Nanobody design against a stress response protein-like protein

The target is a stress response protein-like protein, possibly a single domain of it: MKVLLGIGGSDDSIRALEKTVERAANAGDDLTVAIVDNPAVERSHEDIESKVEEVLDERGVDAAVRHLDGDPGSALVDLAENEGFEQLVLGGGETSPMGKIQIGNIAEFVLLNSHVTVTLVR

The starting nanobody, numbered sequentially along its chain: QVQLAETGGGLVQPGGARTLSCAASESVLSLNAMGWYRQAPGKPRELVAEIFLGGYKAYGDSLKGRFTISRDNAANTVNLQMNNLAPEDTALYYCNAILIIGGKRTEYWGQGTQVTVSS

Structure prediction before any mutation:
Amino acid sequence: MKVLLGIGGSDDSIRALEKTVERAANAGDDLTVAIVDNPAVERSHEDIESKVEEVLDERGVDAAVRHLDGDPGSALVDLAENEGFEQLVLGGGETSPMGKIQIGNIAEFVLLNSHVTVTLVR
Amino acid sequence: QVQLAETGGGLVQPGGARTLSCAASESVLSLNAMGWYRQAPGKPRELVAEIFLGGYKAYGDSLKGRFTISRDNAANTVNLQMNNLAPEDTALYYCNAILIIGGKRTEYWGQGTQVTVSS
Repeated sequence: MKVLLGIGGSDDSIRALEKTVERAANAGDDLTVAIVDNPAVERSHEDIESKVEEVLDERGVDAAVRHLDGDPGSALVDLAENEGFEQLVLGGGETSPMGKIQIGNIAEFVLLNSHVTVTLVR
Repeated sequence: QVQLAETGGGLVQPGGARTLSCAASESVLSLNAMGWYRQAPGKPRELVAEIFLGGYKAYGDSLKGRFTISRDNAANTVNLQMNNLAPEDTALYYCNAILIIGGKRTEYWGQGTQVTVSS
């Protein structure tokens, strides 16, 4: 399955990354990790990428990494549709009300603007 | 049928810069996405950069700080500015375009242009 995981670099999103990588390893999924902007997170895209590579290496999983700028919902829809992903995985936000609102807004936007299957990982 | 033609490849010294250009037979504003991929010997093809019709951009691996994609509507091209080139950037660079009509996704590829960074 061609799977896109969107993460903004919060601790919650790193937990979602770990779970999604483990599932991809077990299922043999074609995983791509998209790093999106999250102003609530002080980590740079480069720092987030380093953590992504660490998790991938620990699990022995190869995955492509994408760096997206701008509004996460719009960028993720564009990426998912134009690169032909079957599933978009979203994680994070479980530990704060603002994070929950952000993930909900992204998921709603994707569902309204794309046919891609959306999976929320908590 | 979309035809893509790459230009700008060649030999460059380490630390140098180069701009690749991709001309399309259709308006770049009628294509859902255009971008650049590269393939080094013995490696799989990988995304370098992609620009979507709405103007959002995606960059592969940590290339964002050195490589910049842009769309030139007047010239009907999509350009890749590459700076601070290193031997590991040596590859065949392909232009790619995506067209989605009625939910049907079609990919188009150029023949590629070689960029070689001397060691």

Every structure and every effect on binding described here is a computational prediction, not a measurement.

Mutant 1. Applied to the starting binder, E50->R with Y56->L is predicted to be highly detrimental to binding. In CDR2 of the parent, E50 lies near the target's like-charged E83, and Y56 rests against target G70, S74 and A75. Reversing the charge looks favorable on paper, but the mutant has no reliable docked structure, and the two replacements cannot be judged separately.

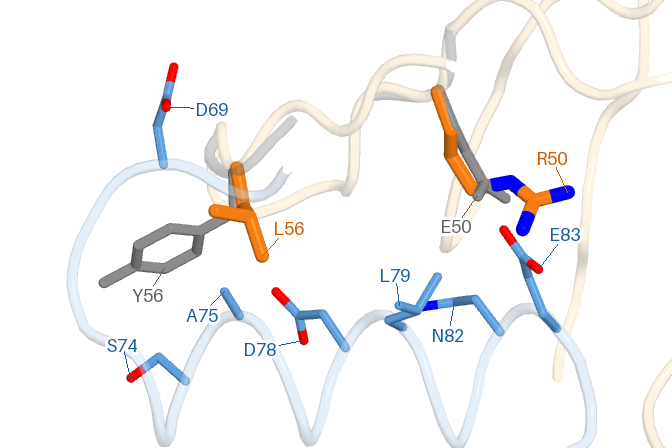
Y56->L and E50->R on the parent's pose near target S74, A75 and E83, with old side chains gray, new ones orange and target residues blue. Only one of the repeated predictions is pictured each time, with dashes for its possible hydrogen bonds; the discussion ignores those that don't recur across predictions.

Mutant 2. The binder bearing I100->R falls far short of the parent in predicted binding. I100, in CDR3, only grazes target E81 and N82. Arginine could in principle pair with E81, yet the complex no longer models convincingly.

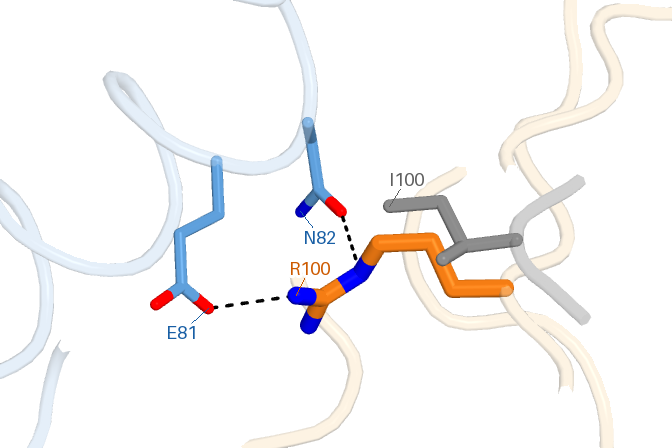
I100->R beside target E81 and N82.

Mutant 3. With I100->S, affinity is expected to drop sharply. A small polar residue does no better than a long charged one, and again no dependable pose emerges. The light contacts of I100 do not explain this, although isoleucine may help shape CDR3.

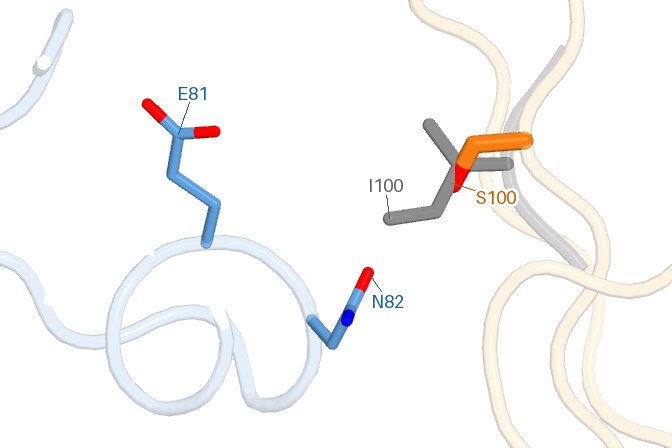
I100->S beside target E81 and N82.

Mutant 4. A33->G is predicted to make the binder more potent than the parent. In CDR1, A33 sits against target N82, whereas G33 hydrogen-bonds to it through the backbone. Binder E50 also gains contact with target E83, and I100 settles against E81. Removing the methyl group plausibly lets this end of the target's helix come closer. This mutant becomes the parent.

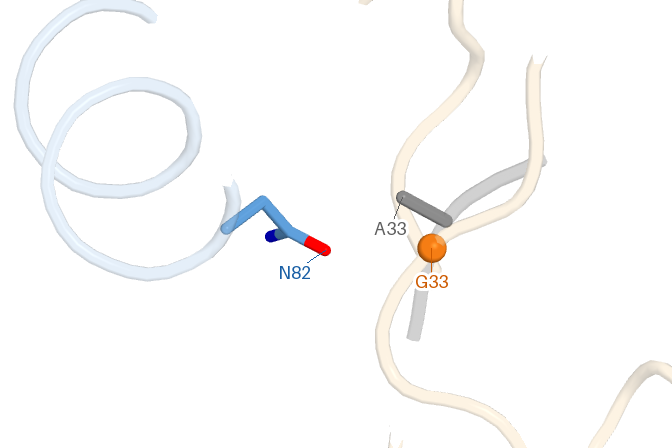
A33->G beside target N82.

Mutant 5. If we introduce R105->H, the model points to much looser binding. R105, in CDR3, hydrogen-bonds to the backbone of target N82 and lies along E83 and G84. The mutant cannot be placed with confidence, perhaps because histidine lacks the reach and steady positive charge that suit the acidic end of this helix.

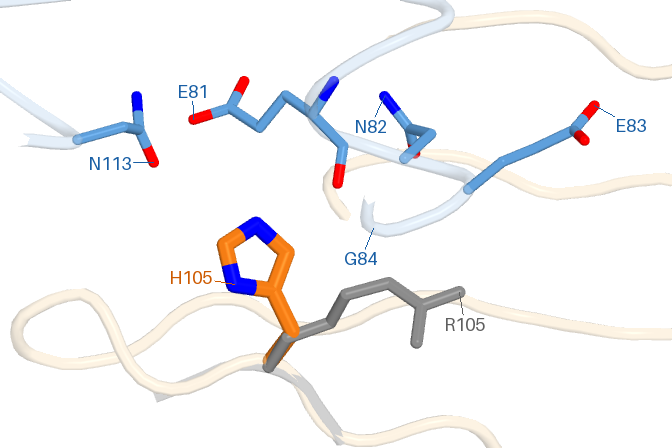
R105->H on the parent's pose near target N82, E83 and G84.

Mutant 6. F52->Q is predicted to be very damaging to binding. The ring of F52, in CDR2, covers target D78, L79 and N82 on one face of the helix. Glutamine offers no comparable flat, nonpolar surface, which may be why the docking becomes uncertain.

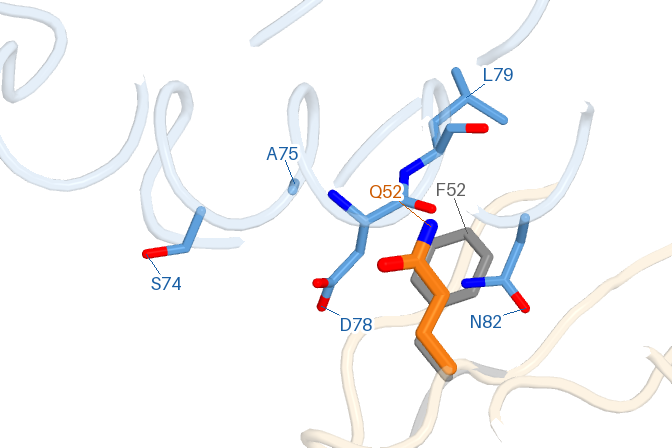
F52->Q on the parent's pose near target D78, L79 and N82.

Mutant 7. The binder bearing F52->W and Y59->H performs far below the parent in the model, with no trustworthy pose. Tryptophan keeps an aromatic ring but may be too large for the space over target L79. In the parent, CDR2 residue Y59 pairs backbone to backbone with H67 on a target strand, a bond histidine could also make. Either replacement could be responsible.

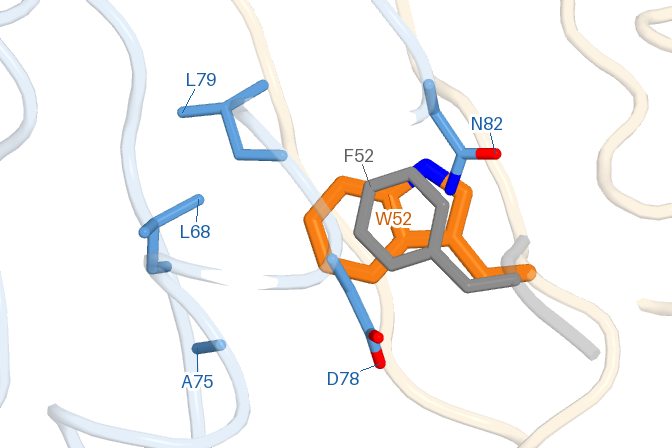
F52->W near target D78, L79 and N82.

Mutant 8. With G33->R, affinity is expected to fall steeply. The parent's G33 is close enough to target N82 for a backbone hydrogen bond, and the mutant yields no credible complex. Since even alanine does less well than glycine here, arginine probably has no room.

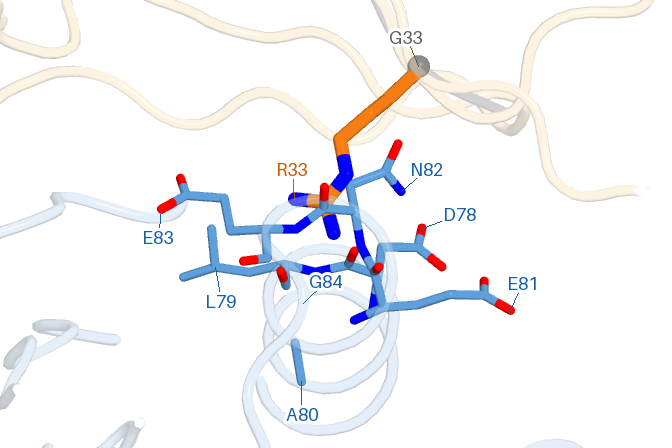
G33->R on the parent's pose near target D78 through G84.

Mutant 9. G33->L with Y59->L is predicted to leave the binder far less potent, and its placement is unresolved. Leucine at 33 again adds bulk against target N82, while leucine at 59 retains the backbone groups that pair with target H67. Crowding at 33 is the likelier cause, though this pair does not isolate it.

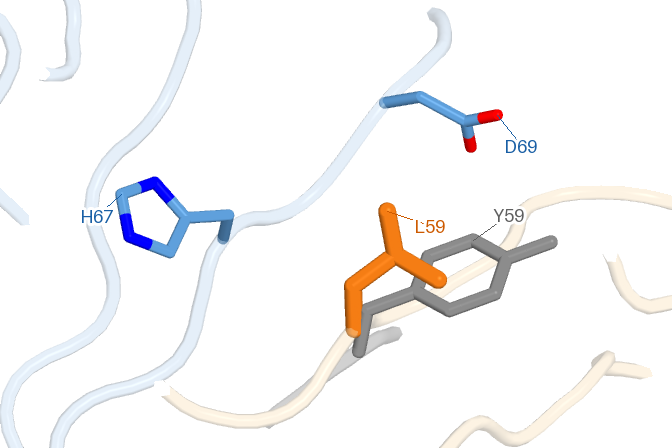
Y59->L beside target H67 and D69.

Mutant 10. If we introduce G33->E and Y56->F, we see much weaker computed binding and no settled pose. Glutamate brings bulk and negative charge to the tight spot by target N82, within an already acidic helix. Phenylalanine removes only the hydroxyl of Y56, which contacts target G70, D71, S74 and A75. Position 33 is again suspect, but the effects are not separable.

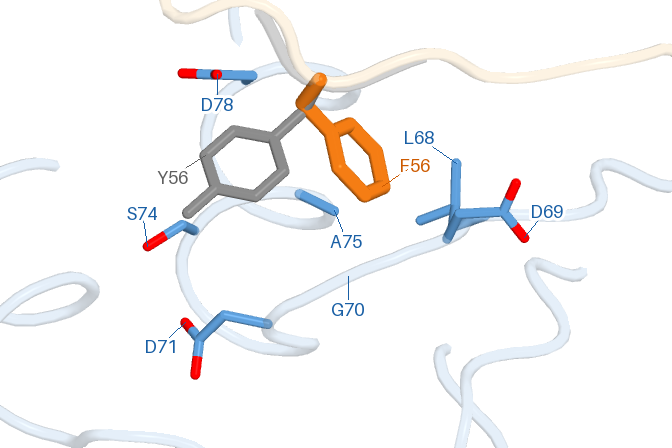
Y56->F on the parent's pose near target G70, D71, S74 and A75.

Mutant 11. Applied to the parent, K57->A is predicted to harm binding severely. K57, in CDR2, merely brushes target H67, L68 and D69, so its contacts do not account for the loss of a reliable pose. Its positive charge may be useful opposite this acidic surface.

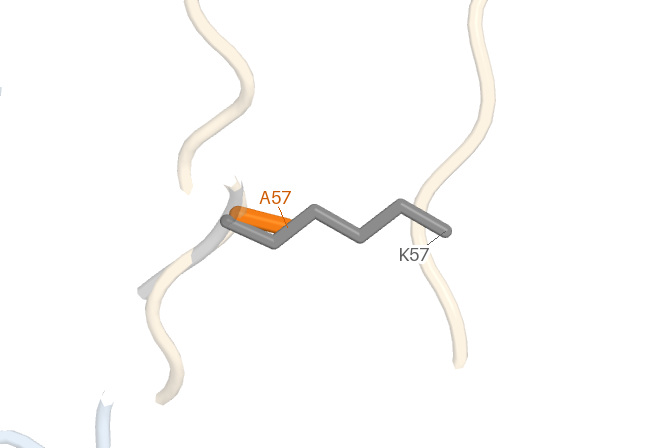
K57->A on the parent's pose, with no target residue close enough to be drawn.

Mutant 12. The binder bearing F52->L greatly underperforms the parent in predicted binding and does not dock convincingly. Leucine preserves the nonpolar character of F52 but not its ring. Hydrophobicity alone therefore seems insufficient over target D78, L79 and N82.

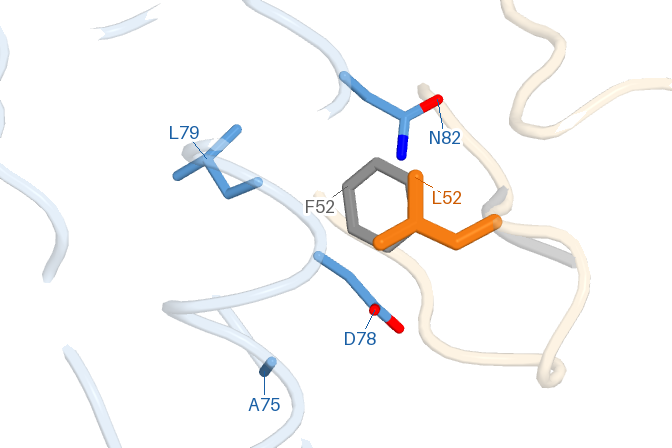
F52->L on the parent's pose near target D78, L79 and N82.

Mutant 13. With I100->D and R105->L, affinity is expected to decrease greatly. Aspartate puts a negative charge where I100 meets target E81, and leucine cannot make the hydrogen bond from R105 to the N82 backbone. No dependable complex results. Both positions have proved sensitive alone, so both may contribute.

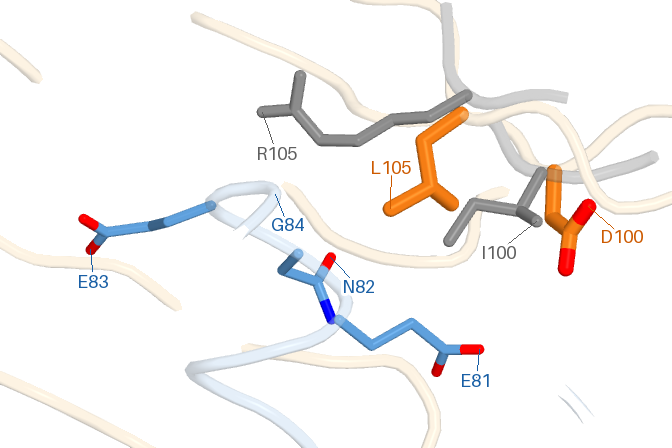
R105->L and I100->D on the parent's pose near target E81 through G84.

Mutant 14. E50->H with I100->K is predicted to render the binder much less potent. Histidine removes the like-charge pairing of E50 with target E83, and lysine could complement target E81, yet the binding mode becomes unclear. The earlier single replacements of I100 suggest that losing isoleucine could be enough, leaving the effect of H50 unknown.

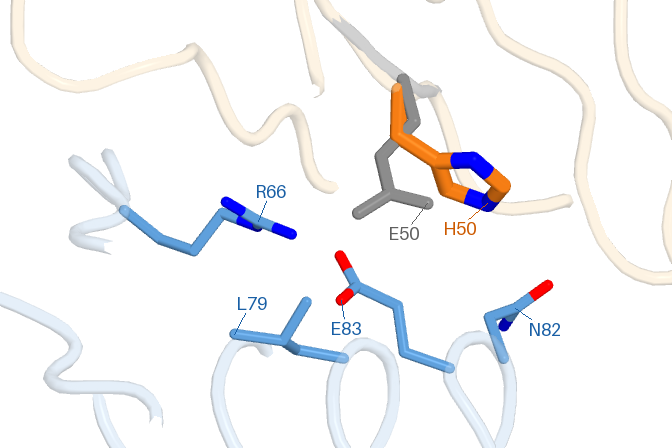
E50->H on the parent's pose near target R66, L79, N82 and E83.

Mutant 15. If we introduce F52->S and I98->M, the prediction is far looser binding, without a credible pose. Serine removes the ring that covers the target's helix, and methionine is a milder change to I98, a CDR3 residue touching target N82. The other results at 52 implicate serine, but do not clear methionine.

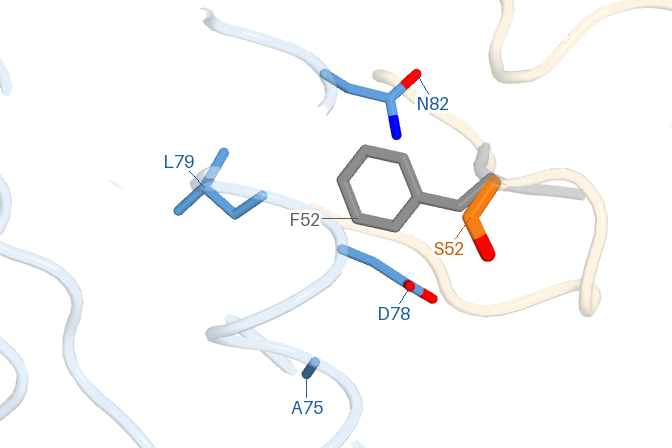
F52->S on the parent's pose near target D78, L79 and N82.

Mutant 16. Applied together, Y59->L and I98->R are predicted to benefit binding. L59 keeps the backbone hydrogen bond to target H67, so that pairing does not need tyrosine. R98 preserves the contact that I98 makes with target N82 and adds a hydrogen bond to it, while binder R105 also comes to rest on N82. A long, positive hydrogen-bond donor plausibly suits this acidic helix, though neither replacement is tested alone. Both carry forward into the new parent.

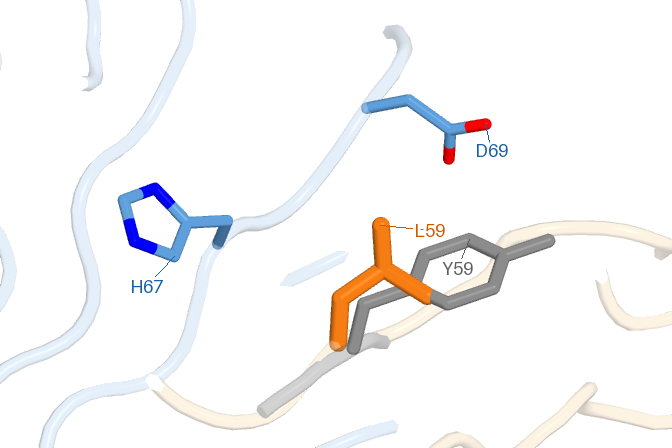
Y59->L beside target H67 and D69.

Mutant 17. The binder bearing A58->N does far worse than the parent in the model. A58, in CDR2, makes only slight contact with target H67, L68 and L79, where the strand meets the helix. The mutant has no well-defined pose, possibly because a larger polar side chain fits poorly beside the two leucines.

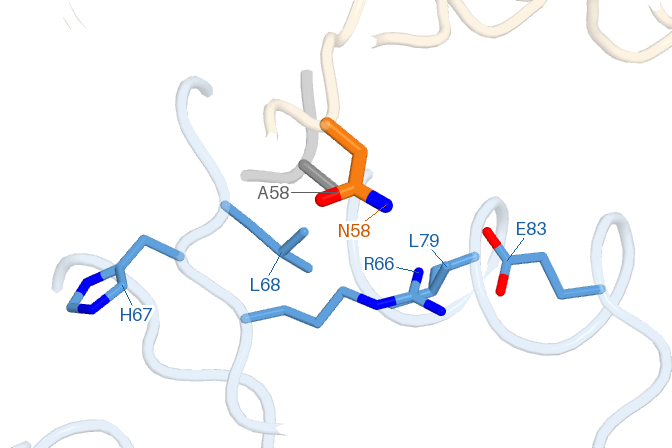
A58->N near target H67, L68 and L79.

Mutant 18. With Y56->N, affinity is expected to increase. Y56 simply lies against target G70, D71, S74 and A75. N56 keeps the A75 contact and hydrogen-bonds to S74, D78 and the backbone of D71. A compact amide appears to suit this polar junction of loop and helix better than a ring does. Binder D61 also ends up clear of the target's like-charged E53. The replacement is kept.

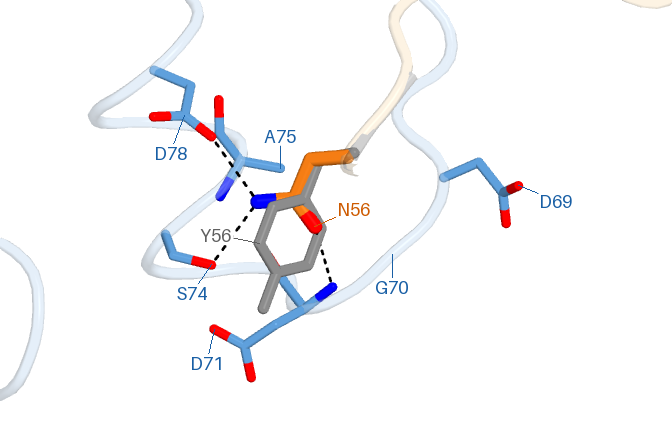
Y56->N near target D71, S74, A75 and D78.

The best design is mutant 18, which carries A33->G, Y56->N, Y59->L and I98->R. It has a confidently modelled interface and is predicted to bind far better than the starting nanobody.

Final sequence: QVQLAETGGGLVQPGGARTLSCAASESVLSLNGMGWYRQAPGKPRELVAEIFLGGNKALGDSLKGRFTISRDNAANTVNLQMNNLAPEDTALYYCNARLIIGGKRTEYWGQGTQVTVSS

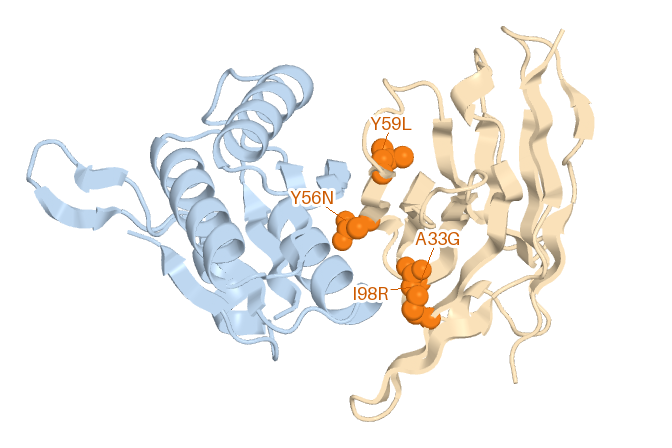
The final complex, with the target pale blue, the binder pale orange and the side chains that differ from the start as orange spheres.

The predictions favor a binder that holds both the target's helix from S74 to E83 and its strand from V65 to D69. Around target N82, they favor glycine at binder position 33 for a close backbone hydrogen bond, phenylalanine at 52 to cover D78, L79 and N82, isoleucine at 100 against E81, and arginine at 105 to reach the N82 backbone. Arginine at 98 also fits, although its benefit is seen only together with L59, and in the final model it contacts N82 without the hydrogen bond. At the start of the helix, position 56 does best with asparagine, a small side chain that can make several hydrogen bonds.

Along the strand, the hold is mainly through the backbone, with binder K57, L59 and D61 pairing with target D69, H67 and V65, and binder L47 resting on R66. Position 59 accepts tyrosine or leucine, but lysine at 57 and alanine at 58 are best retained.

The predictions argue against bulk at 33, against replacing F52, I100 or R105, and against assuming that a lightly touching residue is free to change. A positive charge is not automatically helpful on this acidic surface, as arginine at 33 and 100 shows. Binder E50 and D61 remain near the like charges of target E83 and E49, and whether relieving either helps is unresolved.